# Designing a minibinder for a Methanobrevibacter DUF4325 domain-containing protein

Target sequence: MKVKEIKIEKEIYKKLGMRESAESFFKNLDNDVPTIIIDFDNVEFMSRSFAQEYIYQKTQRKNKIEETNMSKFVKSMYDVVCNDYKKHLTNL

Starting binder: MRKKNYRILLKIVRKFRGPLPPKTLEAIYRFLRRLAGRDSDSAVGKLLFLQAIYFIIDAVEDAKAPGKDSPRTRWFRERNADDLIKAFERAAKA

All structures here are computed, so every effect on binding is a prediction rather than a measurement.

## Round 1: K68E/N80G

Q: Is K68E/N80G predicted to gain or lose affinity compared with the template, which for now is the starting binder?

A: It loses a great deal, and cannot be placed reliably on the target. In the template, loop residue K68 forms a salt bridge with target E23, while N80 hydrogen-bonds to target S49 and rests against R48. Glutamate would repel E23 and glycine has no side chain, so either swap could be responsible.

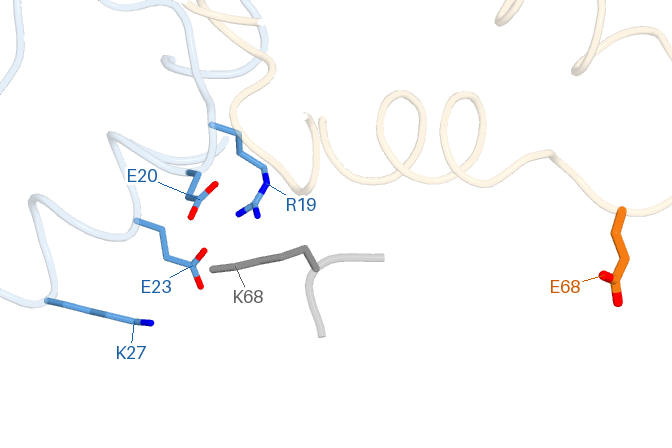
K68E overlaid on the template's pose near target R19, E20 and E23, with the old side chain gray, the new one orange and target residues blue. Throughout, dashed lines are the polar contacts of just the one model drawn; the text counts only contacts that most of the models share.

## Round 2: Q51N/F76R/R79W

Q: Does Q51N/F76R/R79W show enhanced predicted affinity over the template?

A: No, it is sharply diminished, with no trustworthy pose. Q51, in binder helix 3, hydrogen-bonds to the backbone of target M46 and R48, which the shorter asparagine may not reach. The other swaps remove F76's ring from target Q52 and E53, and R79's salt bridge to target D84.

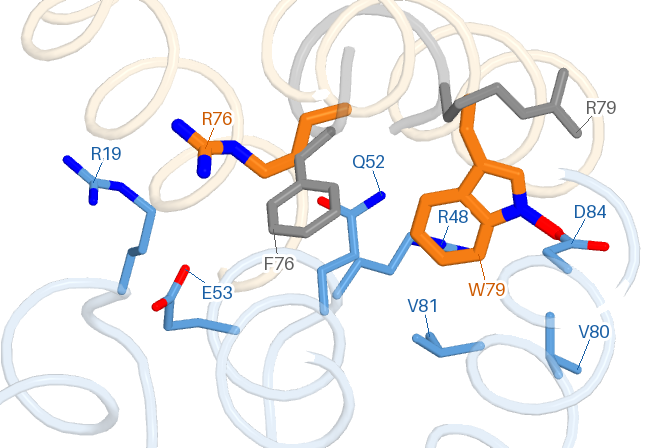
F76R and R79W near target R19, R48, Q52 and D84.

## Round 3: D39E/V44E/R72D

Q: Is D39E/V44E/R72D favourable or unfavourable for predicted binding?

A: Strongly unfavourable, and the docking becomes uncertain. Binder D39 and V44 have no stable contacts to lose, but R72, in helix 4, pairs with target E53 and lies against Y56. Aspartate would turn that attraction into repulsion, making R72D the likeliest cause.

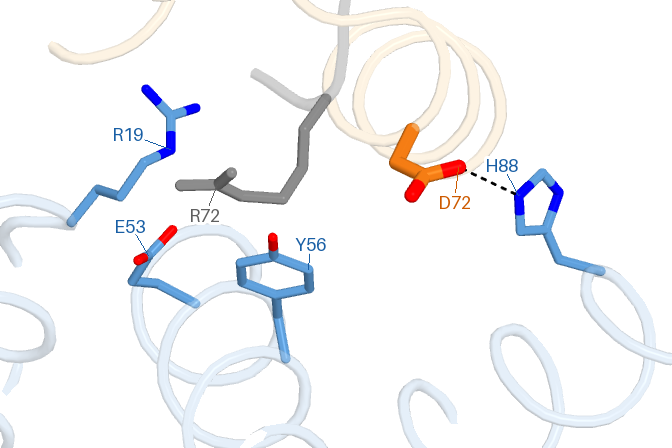
R72D near target R19, E53 and Y56.

## Round 4: Q51S/R72S/F76I

Q: Is the binder expected to bind better with Q51S/R72S/F76I?

A: No, much worse, and no dependable complex emerges. Serine is probably too short for Q51's bonds to the target backbone and cannot replace R72's salt bridge to target E53. Isoleucine also reshapes the surface that F76 presents to target Q52.

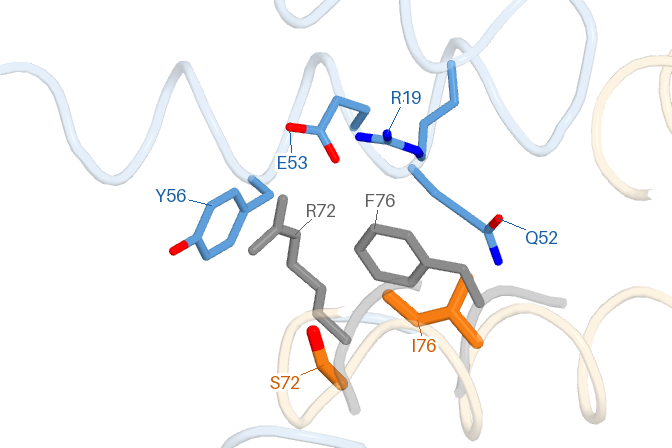
R72S and F76I overlaid on the template's pose near target Q52, E53 and Y56.

## Round 5: K68D/R72P

Q: Is predicted binding lost with K68D/R72P?

A: Yes, it declines steeply, leaving the pose unresolved. Both swaps remove positive charges that pair with target glutamates, E23 and E53 respectively. Proline lacks a backbone NH and may also distort binder helix 4.

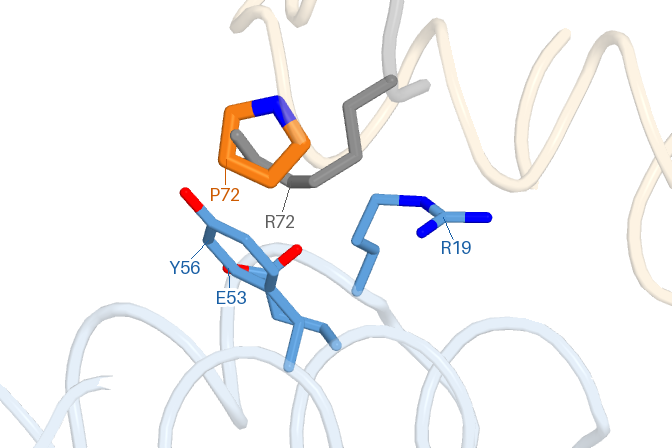
R72P near target R19, E53 and Y56.

## Round 6: S70T/R72K/A94L

Q: Does S70T/R72K/A94L outperform the template in predicted binding?

A: No, they perform alike, and the template stays. Binder K72 reproduces arginine's salt bridge to target E53 and its contact with Y56, suggesting that either long, positive side chain serves. Binder positions 70 and 94 make no lasting contact before or after.

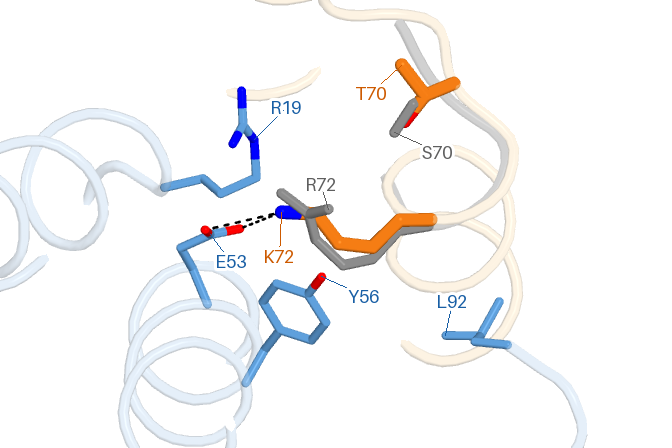
S70T and R72K, with target R19, E53 and Y56.

## Round 7: Q51H/K68D/T73A

Q: Does Q51H/K68D/T73A gain or lose predicted affinity?

A: It loses affinity, and its placement is unreliable. Histidine's rigid ring may be unable to copy Q51's hydrogen bonds to the target backbone. K68D gives up the salt bridge to target E23, and T73A trims a side chain touching target R19. Their effects cannot be separated.

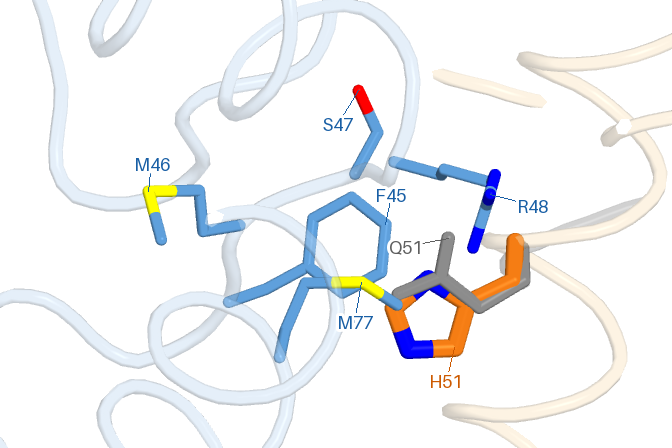
Q51H near target F45, M46, S47 and R48.

## Round 8: D58W/N80Q

Q: Is predicted affinity enhanced by D58W/N80Q?

A: No, it is greatly diminished, with no credible pose. D58, in binder helix 3, sits against target M18 and R19, hydrogen-bonding to the R19 backbone and to S49. Bulky tryptophan probably fits this polar spot poorly, while lengthening binder N80 may disturb its own bond to S49.

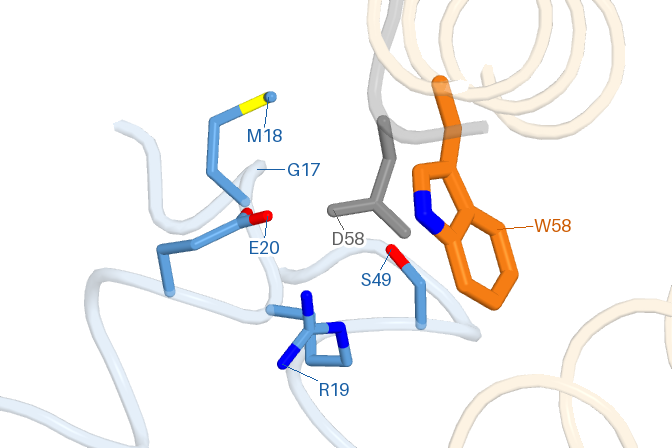
D58W near target M18, R19 and S49.

## Round 9: N80G/D83K

Q: Does N80G/D83K look favourable or unfavourable for modelled binding?

A: Very unfavourable, and the binder finds no clear position. D83, in binder helix 5, forms a salt bridge with target R48, which lysine would repel. N80G removes a neighbouring contact with that arginine, so the pair plausibly leaves R48 poorly accommodated.

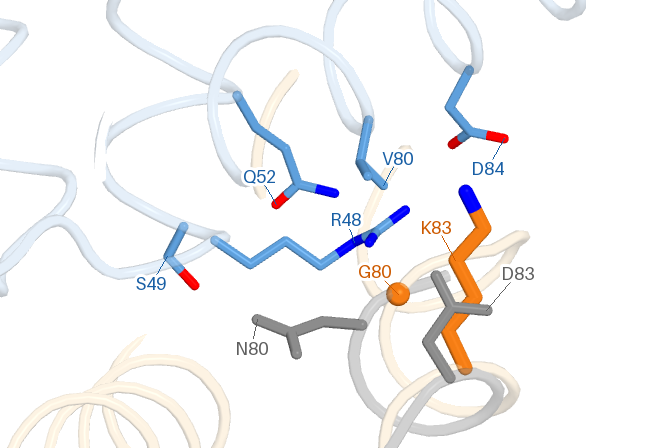
N80G and D83K overlaid on the template's pose near target R48 and S49.

## Round 10: K68F/R72Q

Q: Is the binder predicted to bind better with K68F/R72Q?

A: No, far worse, with the pose in doubt. Neither replacement is charged, so the salt bridges to target E23 and E53 cannot form. Those attractions seem to matter in this template, even though both original side chains also lie near the positive target R19.

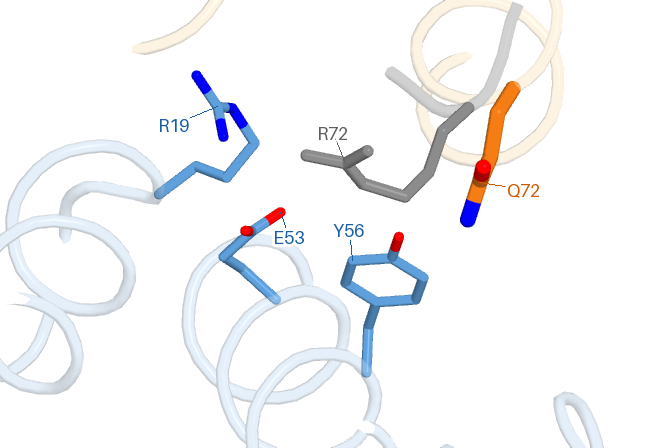
R72Q overlaid on the template's pose near target R19, E53 and Y56.

## Round 11: L47F/L84E/A94L

Q: Does L47F/L84E/A94L cost the binder predicted affinity?

A: No, it brings a large gain, and this variant becomes the template. In binder helix 3, F47 meets the same target residues as leucine, F45 and F73, but offers their rings an aromatic partner. In helix 5, L84 had no regular contact, whereas E84 forms a salt bridge with target R48. Binder L94 still makes no firm contact.

The pose shifts too. Binder A43 reaches target F73, E61 leaves target M18, and D58 trades its earlier contacts with target R19 for a salt bridge. L47F and L84E are the likely contributors, though neither is tested alone.

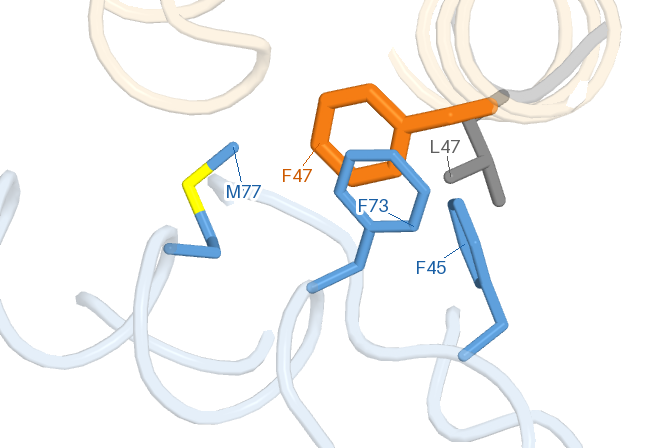
L47F near target F45, F73 and M77.

## Round 12: I57K/R79W/A87L

Q: Is I57K/R79W/A87L predicted to outperform the template?

A: No, it underperforms. Binder W79 and L87 turn glancing contacts into fuller ones with target R48 and V80 respectively, and W75 reaches target V81. K57 still touches target M18, as isoleucine did. The contacts alone do not explain the loss, though a charge beside that greasy methionine may be costly.

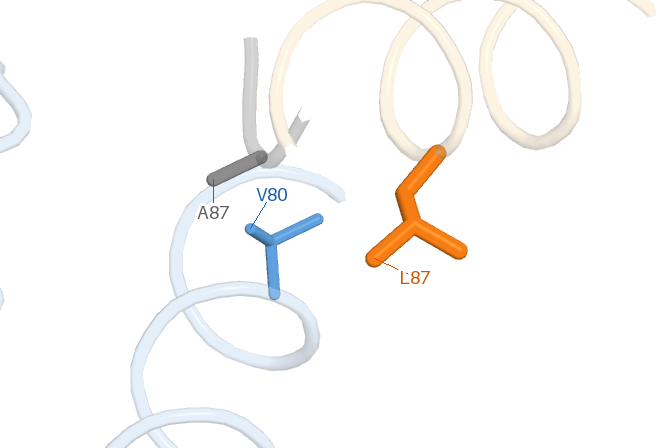
A87L near target V80, with the old binder overlaid on the new pose.

## Round 13: Y54F/R72I/A87Y

Q: Is Y54F/R72I/A87Y expected to gain or lose affinity?

A: It loses heavily, and no convincing pose remains. Binder Y54 lies across target G17, M18, F45 and S47, and phenylalanine keeps its ring but drops the hydroxyl. R72I shortens a side chain resting on target Y56, while A87Y may crowd target R48 and V80. Any of these could contribute.

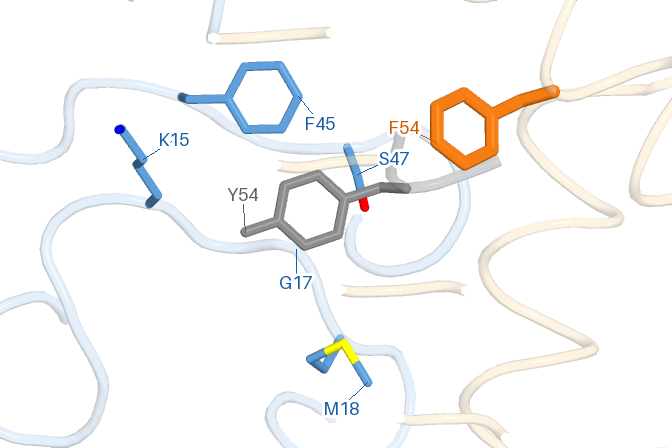
Y54F overlaid on the template's pose near target G17, M18, F45 and S47.

## Round 14: F47I/W75M

Q: Does F47I/W75M show enhanced affinity in the prediction?

A: No, it is severely diminished, and the complex is poorly defined. Both swaps remove binder rings: F47 from target F45 and F73, and W75 from target D84, Y85 and H88. Smaller, non-aromatic side chains probably cover these patches less well.

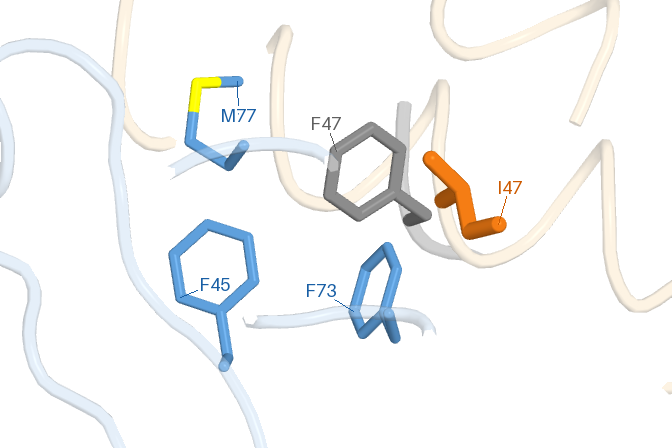
F47I near target F45, F73 and M77.

## Round 15: F76R/R79W

Q: Is F76R/R79W predicted to be favourable or unfavourable for binding?

A: Favourable, and the variant becomes the template. Binder R79 only grazed target R48, but W79 spreads across R48, V80, V81 and D84. Binder position 76 moves from target Q52 to R19, despite the like charges. As the pose shifts, binder F55 meets target R48 and W75 gains contacts with target Q52 and V81, while E84 loses its close fit against R48.

Tryptophan's broad surface may supply the benefit, but context matters. R79W is also in round 12's weaker variant, and both swaps appear in round 2, alongside Q51N on a different template.

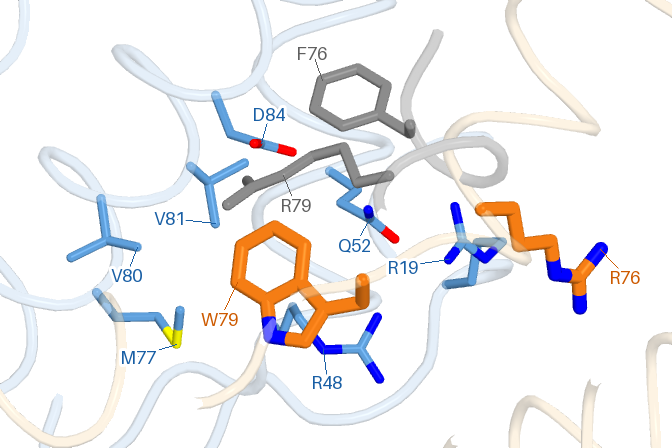
F76R and R79W near target R19, R48, V80 and D84, with the old binder overlaid on the new pose.

## Round 16: F49L/A87L/A91L

Q: Does the modelled binder bind better with F49L/A87L/A91L?

A: Yes, better, and all of these swaps are carried forward. In binder helix 5, A87 only skimmed the target, whereas L87 fits against R48, M77 and V80, plausibly filling a largely hydrophobic gap. Binder L91 merely brushes the target, giving up alanine's firmer contact with F73 and backbone hydrogen bond to K72. Binder position 49 stays out of steady contact.

Elsewhere, binder L50 reaches target K15 and W75 reaches target I55, while binder F55 leaves target R48. A87L is the most visible improvement, although round 12 shows that it does not guarantee a predicted gain.

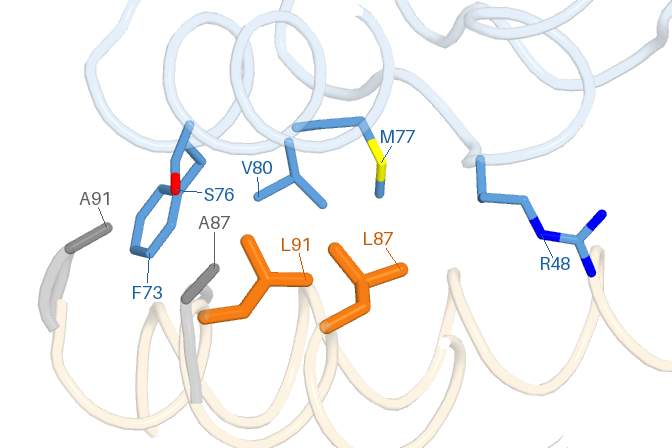
A87L and A91L near target R48, F73, M77 and V80, with the old binder overlaid on the new pose.

## Round 17: E84N/L94F

Q: Is computed binding lost with E84N/L94F?

A: Yes, it declines sharply, so the template stays. Neutral N84 hardly reaches target R48, and the salt bridge disappears. Binder L94 by now rests on target K72, F73 and S76, and phenylalanine loses both the S76 contact and a backbone hydrogen bond to K72. Binder W75 also slips off target I55 and Y56. The missing charge is a plausible cause, but L94F may share the blame.

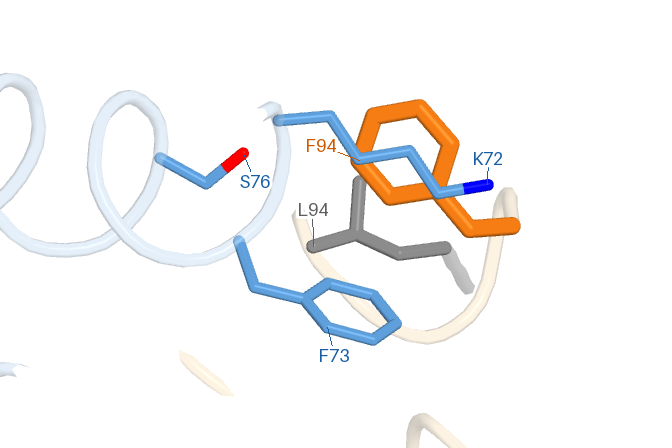
L94F near target K72, F73 and S76.

## The best design

The round 16 variant, carrying L47F/F49L/F76R/R79W/L84E/A87L/A91L/A94L, is the best overall. It is predicted to bind far better than the starting binder, with a confidently modelled interface.

Final sequence: MRKKNYRILLKIVRKFRGPLPPKTLEAIYRFLRRLAGRDSDSAVGKFLLLQAIYFIIDAVEDAKAPGKDSPRTRWRREWNADDEIKLFERLAKL

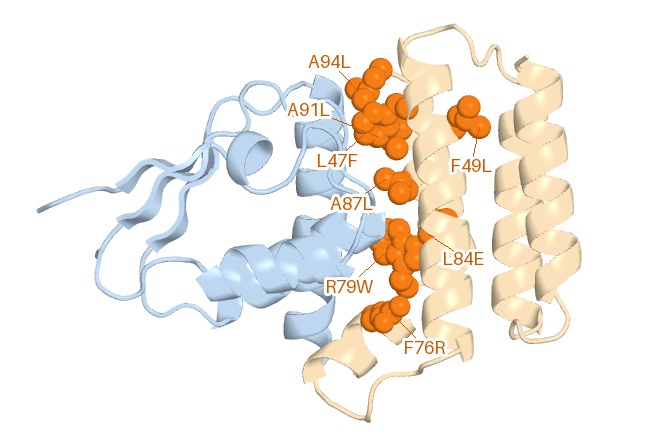
The final complex, with the target pale blue, the binder pale orange and side chains that differ from the start as orange spheres.

## What this target wants

The predictions favour broad hydrophobic coverage. On the binder, that means aromatic F47 against target F45 and F73, Y54 and I57 beside target M18, and W75 among target Y56, V81, Y85 and H88. In the final pose, binder W79 covers target R48 and D84, L87 meets target M77 and V80, and L94 lies against target F73.

They also favour well-placed polar groups: binder Q51 for the backbone of target M46 and R48, acidic D58 and E84 for target R19 and R48, and a long, positive side chain at binder position 72 for target E53.

The predictions argue against removing or reversing those charges, replacing Q51, putting bulk at binder position 58, or giving up the rings at 47 and 75. Because every round combines swaps, each of these preferences is an inference, and may change when the pose shifts.